# Nanobody design against a bAvd-like domain-containing protein

The target is a bAvd-like domain-containing protein from Gammaproteobacteria.

Target sequence: MSRQYRDAIISSEQMQIIKKFDTVVNYIYPIMQNAPRVHAVLRDKIINALFEQVDLFIKAGKSGQKSKLYLCDAGLANLRYLIRFATKSAQKIFTPRQHAVALTRISECGSMLNSWINKSK

Starting nanobody, numbered sequentially along the chain: EVQLQASGGGLVQAGGSLRLSCAASRSISGFFVMGWYRQAPGKQRELVASIFLFGLTEYPDSVKGRFAISRDNAENTVYLQMNSLKPEDTAVYYCNTYVYKMGNFWGQGTQVTVSS

A model of the two together, with the target as the first chain:
């Protein structure tokens, strides 16, 4: 019961975070596809970082290792940095409102991840 | 490399329906996003529907409730069902996919014209 219980809890947290993160991807992706061509490298870096985050969430749920959860947190921090960089006046890929919406959705994932980390003691 | 072929456009009266298809030239493995965009003359290209790995869909308010994106995994095809069409939906419609580590791919446009 305890092993099945822990596996179910980890799977539930993984599923909930991935569902929430899907809203992050669906918000950011169309914005990236409308970025000026001069920013194609930054666009691709941001889109690839979104997919890497999903992979990190999957691996954390499969392994059950707390170190994998900390990698998820580092990945979210990297996304926040890239989005801030893309919002800066030189790039202007995100409007200030788009930046705020993206950060809010990422923060919701961060809150779920913090709860997951605390439960995995 | 992925080639995308968009089809299903045409002329339709206001209130009518069309179904667009976007077929990929090969099976896409791994993580990807697929979506439909449209561009009318003199306007910026805009998203009309997207679908991600776990089936979550997104639509702008201008088409929400009228358009539906769906995917046939066995055929590597994404569809856009367009109902209750309006003259302002007139545009060239493009499909797009981004495949993790493979890159960004766009289909050729298909014209949709909605007459009053």
């Amino acid at each position: 019961m305890s092993r099945q219980y822990r596996d179910a809890i980890i799977s539930s947290e993984q599923m909930q975070i991935i569902k929430k993160f899907d809203t992050v991807v669906n918000y950011i992706y169309p914005i990236m596809q409308n970025a000026p061509r001069v920013h194609a490298v930054l666009r691709d870096k941001i889109i690839n970082a979104l997919f890497e985050q999903v992979d990190l969430f999957i691996k954390a749920g499969k392994s059950g290792q707390k170190s994998k959860l900390y990698l998820c947190d580092a990945g979210l921090a990297n996304l926040r940095y890239l989005i801030r960089f893309a919002t800066k006046s030189a790039q202007k890929i995100f409007t200030p409102r788009q930046h705020a919406v993206a950060l809010t959705r990422i923060s919701e994932c961060g809150s779920m991840l913090n709860s997951w980390i605390n439960k995995s003691k | 490399e992925v080639q995308l072929q968009a089809s299903g456009g045409g002329l339709v009266q206001a209130g009518g329906s069309l179904r667009l298809s976007c077929a990929a030239s090969r099976s896409i493995s791994g993580f990807f996003v697929m979506g439909w965009y449209r561009q009318a003359p003199g306007k910026q290209r805009e998203l009309v529907a997207s679908i991600f790995l776990f089936g979550l869909t997104e639509y702008p308010d201008s088409v929400k409730g009228r358009f539906a994106i769906s995917r046939d995994n066995a055929e590597n095809t994404v569809y856009l069902q367009m109902n209750s069409l309006k003259p302002e939906d007139t545009a060239v419609y493009y499909c797009n996919t981004y495949v993790y580590k493979m890159g960004n791919f766009w289909g050729q446009g298909t014209q949709v014209t909605v007459s009053s």

All structures here are models, and all effects on binding are estimates drawn from them, untested by experiment.

1. Thr97Ile changes a residue in the binder's CDR3 that only grazes target Tyr29. The swap is predicted to be severely damaging, and the starting design remains the incumbent, the best so far. No reliable bound structure emerges. So slight a contact cannot explain this, though isoleucine may disturb the base of the loop.

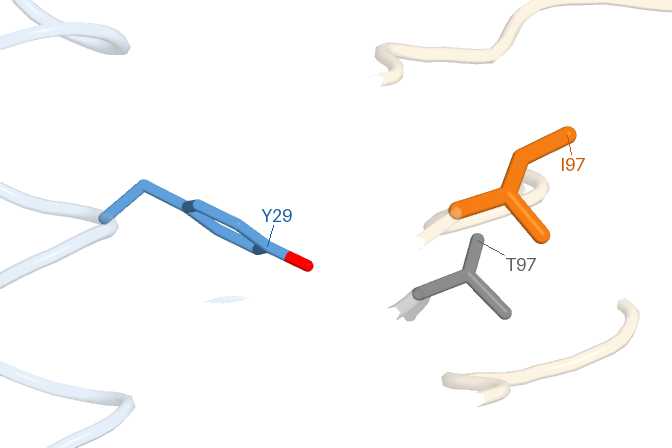
Thr97Ile near target Tyr29, with the old side chain gray, the new one orange and target residues blue, as in all close-ups. Dashes in these pictures mark polar contacts in a single prediction; the discussion ignores those that don't recur across predictions.

2. Leu56Ser alters a CDR2 residue resting on target Asp22, and Asn96Asp alters a CDR3 residue hydrogen-bonded to target Tyr29. The design ranks about level and is not kept. Ser56 bonds to Asp22 and Asn26, and Asp96 to Tyr29 and Gln33. However, binder Arg45 loses its bonds to target Gln33 and Asn34, so gains and losses may cancel.

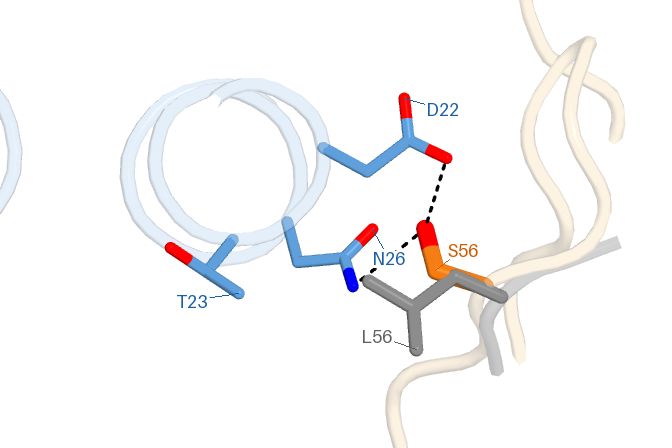
Leu56Ser with target Asp22, Thr23 and Asn26.

3. Val33Ile enlarges a CDR1 side chain lying against target Tyr29 and Phe51. This design is expected to be a stronger binder and becomes the incumbent. Ile33 touches the same rings, and its extra carbon probably fills the space beside them better. Elsewhere, binder Glu58 gains a hydrogen bond to target Asn26, and binder Asn104 reaches target Arg43.

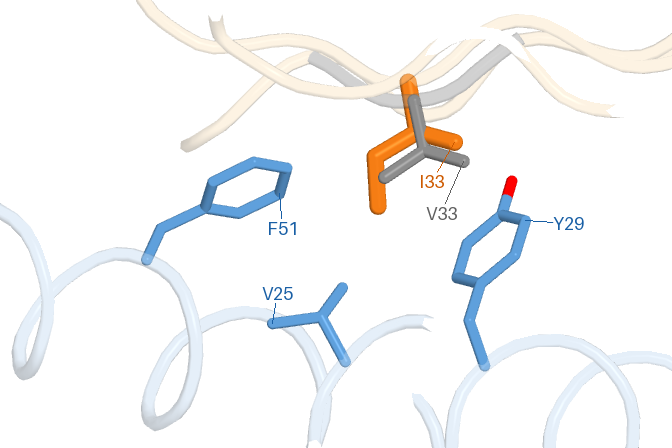
Val33Ile with target Val25, Tyr29 and Phe51.

4. Leu56Ile reshapes the CDR2 contact with target Asp22, while Tyr98Glu replaces a CDR3 ring. That tyrosine lies against target Tyr29, Asp44, Ile47, Asn48 and Phe51, and hydrogen-bonds to Asn48 and the Asp44 backbone. The pair ranks far worse and is dropped. The model finds no dependable pose. A carboxylate seems ill suited to hydrophobic neighbors and an aspartate, but the swaps cannot be judged separately.

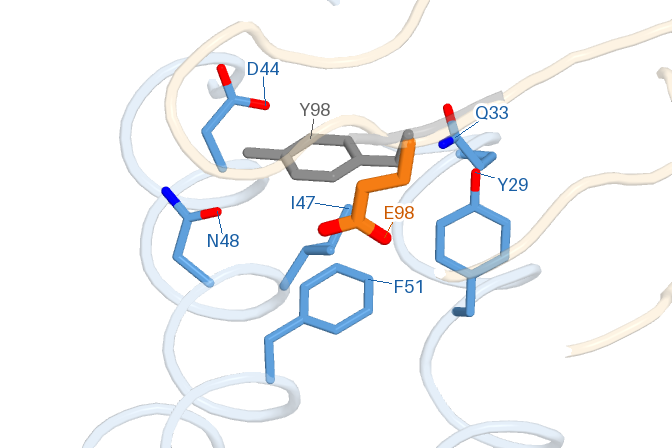
Tyr98Glu, laid onto the incumbent's pose, with target Tyr29, Asp44, Ile47, Asn48 and Phe51.

5. Tyr98Arg, on its own, puts a positive charge in place of the ring spanning target Tyr29, Ile47 and Phe51. The prediction is that it is very harmful, so the incumbent stands. The complex can no longer be placed with confidence. Although arginine could in principle pair with target Asp44, a flexible, charged chain probably fills this site poorly.

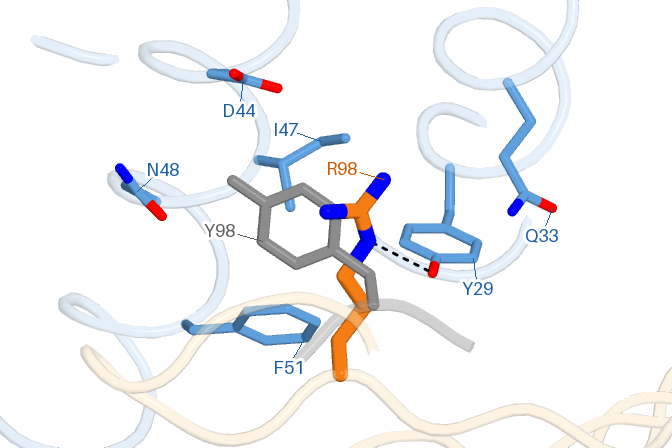
Tyr98Arg with target Tyr29, Asp44, Ile47, Asn48 and Phe51.

6. Phe54Ile removes a CDR2 ring that touches target Ile58 in the incumbent, and Tyr98Arg again removes the ring beside target Ile47 and Phe51. This design is expected to be a much weaker binder and is discarded. Its binding mode is unresolved. Tyr98Arg alone has the same effect, so we learn little about Ile54.

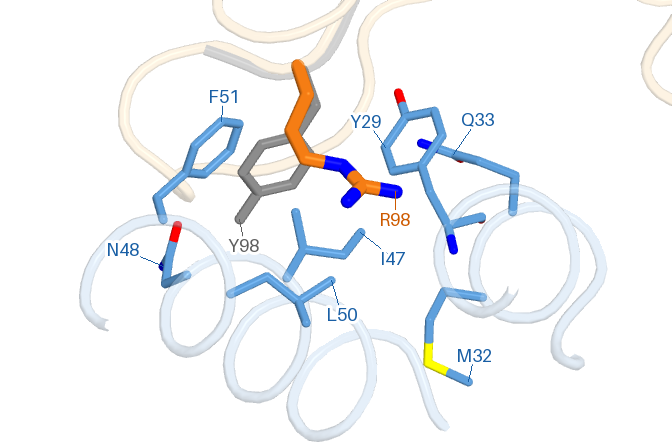
Tyr98Arg, laid onto the incumbent's pose, with target Tyr29, Ile47, Asn48 and Phe51.

7. Ile33Val restores the smaller CDR1 residue against target Tyr29 and Phe51. Tyr98Phe removes the hydroxyl from the CDR3 residue bonded to target Asp44 and Asn48. Together they are predicted to be tolerated, with no clear gain, and the incumbent keeps Ile33 and Tyr98. Val33 touches both target rings, and Phe98 retains all of tyrosine's packing without those hydrogen bonds. The ring therefore seems to matter more than the hydroxyl.

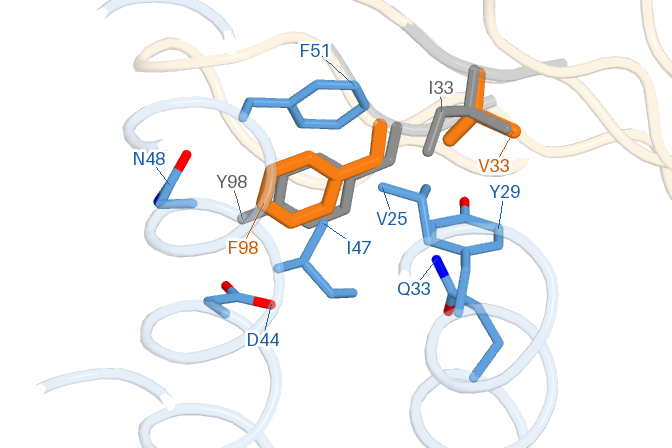
Tyr98Phe and Ile33Val with target Tyr29, Asp44, Ile47, Asn48 and Phe51.

8. Ile33Gly deletes the CDR1 side chain touching target Tyr29 and Phe51. Asn104Lys replaces a CDR3 residue that bonds to target Gln33 and lies against Arg43. The ranking is much worse, and neither swap is kept. No convincing complex forms in the model. Glycine could leave a cavity, and lysine could repel Arg43; either or both may be responsible.

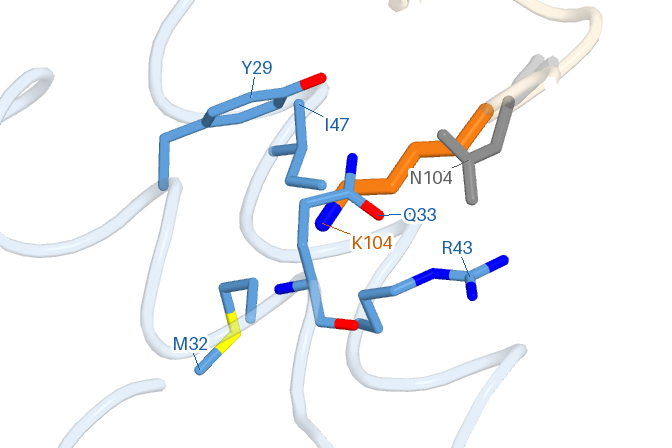
Asn104Lys, laid onto the incumbent's pose, with target Tyr29, Gln33 and Arg43.

9. Glu58Arg reverses the charge of a CDR2 residue hydrogen-bonded to target Asn26. The swap is predicted to be harmless but no real help, and it is not adopted. Arg58 still touches Asn26 without the bond, while binder Phe31 and Leu53 pick up target Tyr5, and binder Phe54 meets target Arg6. The sign of the charge at position 58 appears to matter little.

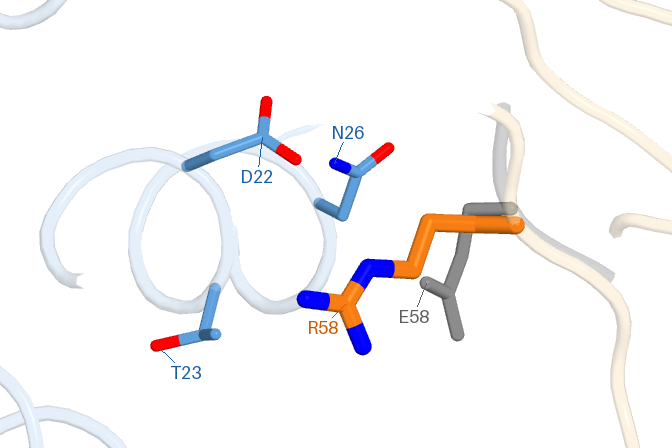
Glu58Arg with target Asp22, Thr23 and Asn26.

10. Gly30Lys adds a side chain at a CDR1 position with no consistent target contact. Tyr98Gln puts an amide in place of the ring among target Tyr29, Ile47 and Phe51. The combination is predicted to be highly damaging, leaving the incumbent unchanged. The pose becomes uncertain. Loss of the ring is a plausible cause, though replacing glycine could also strain CDR1.

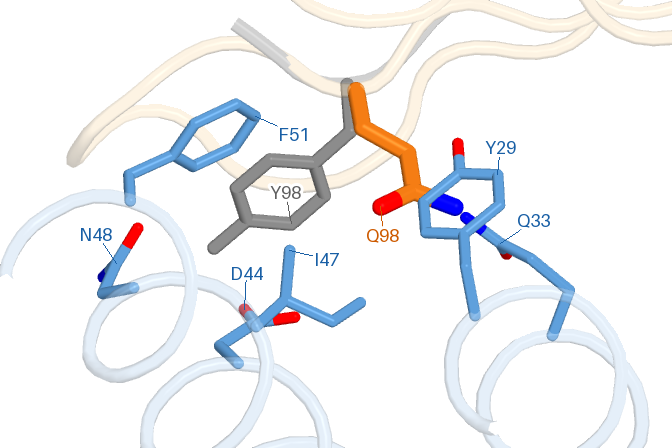
Tyr98Gln, laid onto the incumbent's pose, with target Tyr29, Asp44, Ile47, Asn48 and Phe51.

11. Tyr98Leu, alone, offers target Tyr29, Ile47 and Phe51 an aliphatic side chain instead of a ring. It ranks far worse and is set aside. The model gives no trustworthy placement. Read alongside Phe98, this suggests that hydrophobicity is not enough and that the site needs the reach and flat face of an aromatic.

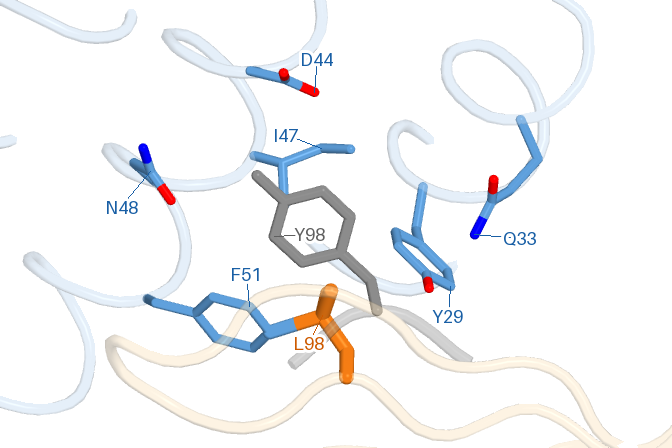
Tyr98Leu with target Tyr29, Asp44, Ile47, Asn48 and Phe51.

12. Phe52Asn and Phe54Arg make CDR2 more polar. In the incumbent, Phe52 rests on target Val25 and Asn26, and Phe54 on target Ile58. The pair is predicted to be advantageous, giving a new incumbent. Asn52 hydrogen-bonds to target Asp22, while Arg54 forms a salt bridge with it and lies along Ile18. CDR1 also rearranges, with Phe32 taking over target Phe51 from Phe31 and Ile33. Giving the acidic Asp22 polar partners probably helps, but the credit belongs to both swaps together.

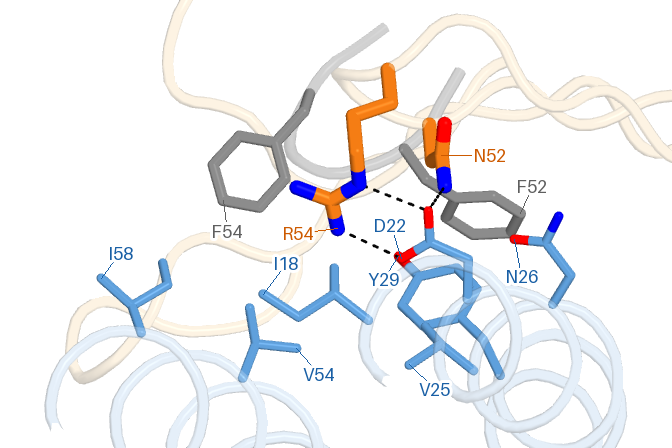
Phe54Arg and Phe52Asn with target Ile18, Asp22, Val25, Asn26 and Ile58.

13. Arg54Asn replaces the CDR2 residue that pairs with target Asp22 and touches Ile18. Asn104Gln lengthens the CDR3 residue contacting target Gln33 and Arg43. A much weaker binder is expected, and the incumbent stays. Asn54 hydrogen-bonds to Asp22 but loses the salt bridge and Ile18, while Gln104 keeps Gln33 but loses Arg43. Binder Tyr98 also slips from target Asp44 and Asn48. These losses apparently outweigh a new salt bridge from binder Glu58 to target Arg105, though neither swap is isolated.

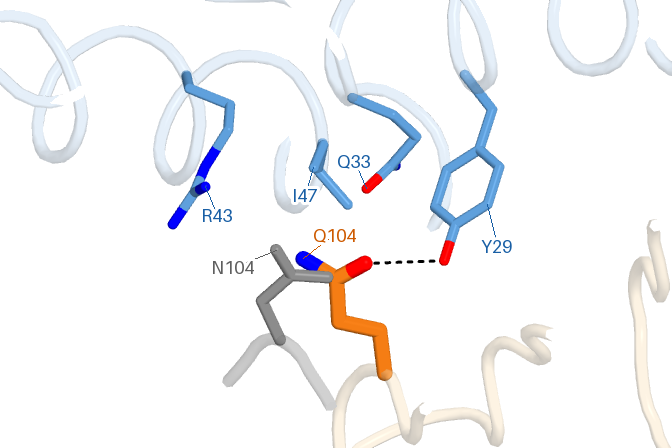
Asn104Gln with target Tyr29, Gln33, Arg43 and Ile47.

14. Tyr98Asp puts a short acid in place of the ring that contacts target Tyr29, Asp44, Ile47, Asn48 and Phe51. It is predicted to be very harmful and is not retained. No pose is well supported. Aspartate likely leaves the hydrophobic surface uncovered while bringing a like charge near Asp44.

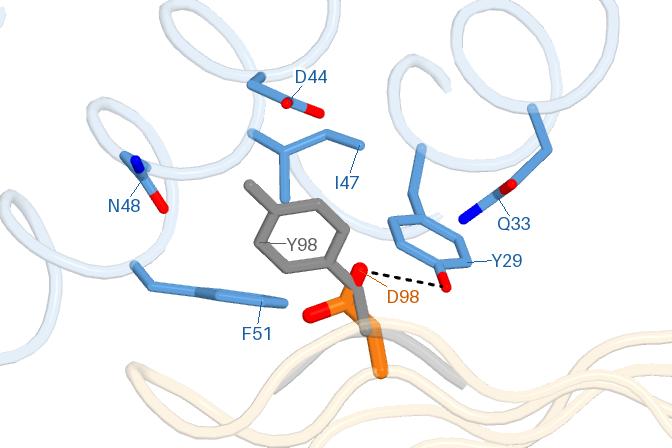
Tyr98Asp with target Tyr29, Asp44, Ile47, Asn48 and Phe51.

15. Glu58Asn shortens and neutralizes a CDR2 residue that now only brushes target Asn26. The swap is predicted to be helpful, and this design takes over as incumbent. Asn58 settles against Asn26 and hydrogen-bonds to its backbone. Binder Phe32 adds a contact with target Val25, and binder Tyr98 regains its bond to the target Asp44 backbone. A short amide probably fits this spot better than the longer glutamate or arginine.

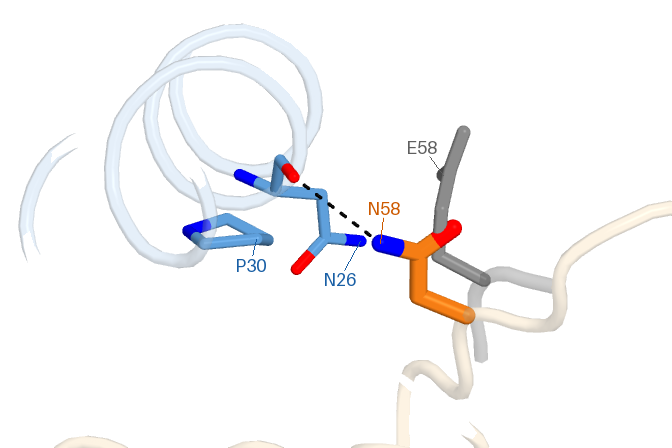
Glu58Asn with target Asn26 and Pro30.

16. Tyr98Gln and Lys101Thr both alter CDR3. Tyr98 lies against target Tyr29, Asp44, Ile47 and Asn48, and Lys101 bonds to Asn48 through its own backbone. The design ranks much worse, so the incumbent holds. The model cannot settle on a complex. Threonine could in principle keep a backbone bond, which makes the missing ring the likelier cause, although the swaps are not separated.

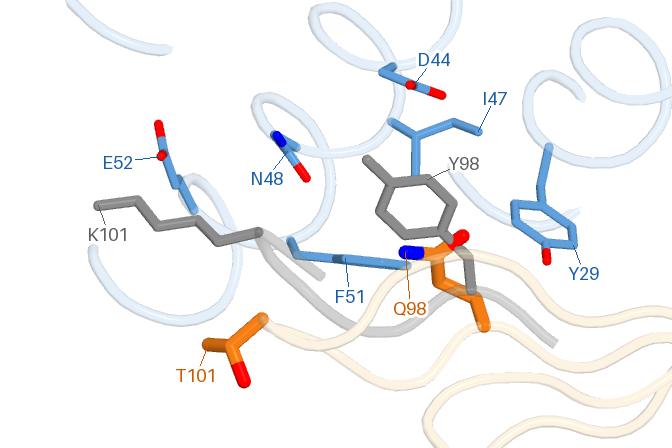
Tyr98Gln and Lys101Thr with target Tyr29, Asp44, Ile47, Asn48 and Glu52.

The best overall is design 15, which carries Val33Ile, Phe52Asn, Phe54Arg and Glu58Asn. It ranks far better than the start, and its interface is modeled with confidence.

Final sequence: EVQLQASGGGLVQAGGSLRLSCAASRSISGFFIMGWYRQAPGKQRELVASINLRGLTNYPDSVKGRFAISRDNAENTVYLQMNSLKPEDTAVYYCNTYVYKMGNFWGQGTQVTVSS

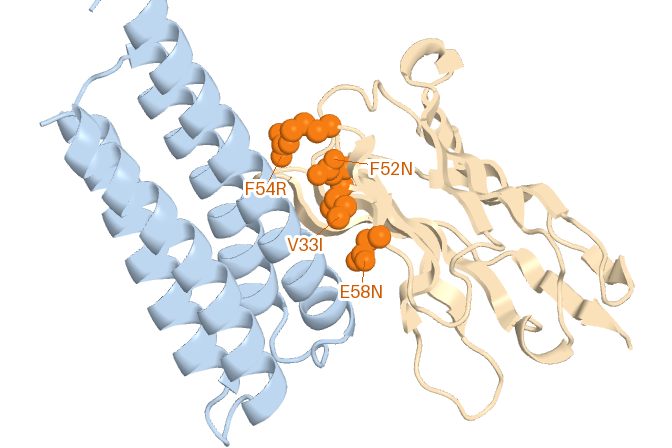
The whole final complex, with the target pale blue, the binder pale orange and the side chains that differ from the start as orange spheres.

On this helical face of the target, the predictions favor above all an aromatic ring at binder position 98, beside target Tyr29, Asp44, Ile47 and Asn48. Tyrosine serves, and phenylalanine appears acceptable. They also favor isoleucine at 33 against target Tyr29, the Asn52 and Arg54 pair around target Asp22, and a short amide at 58 against target Asn26.

The rest of the modeled interface rests on binder Phe32 against target Val25, Phe51 and Val54, and binder Tyr100 against target Asn48, Phe51 and Glu52. Binder Asn96 and Asn104 bond to target Tyr29 and Gln33 respectively, while framework Tyr37, Arg45, Leu47 and Trp106 cover target Pro30, Gln33 and Asn34.

The predictions argue against any of the nonaromatic residues tried at 98, and against isoleucine at 97. With less certainty, because the swaps come in pairs, they also disfavor glycine at 33, trading Arg54 for asparagine, and lengthening Asn104 to lysine or glutamine.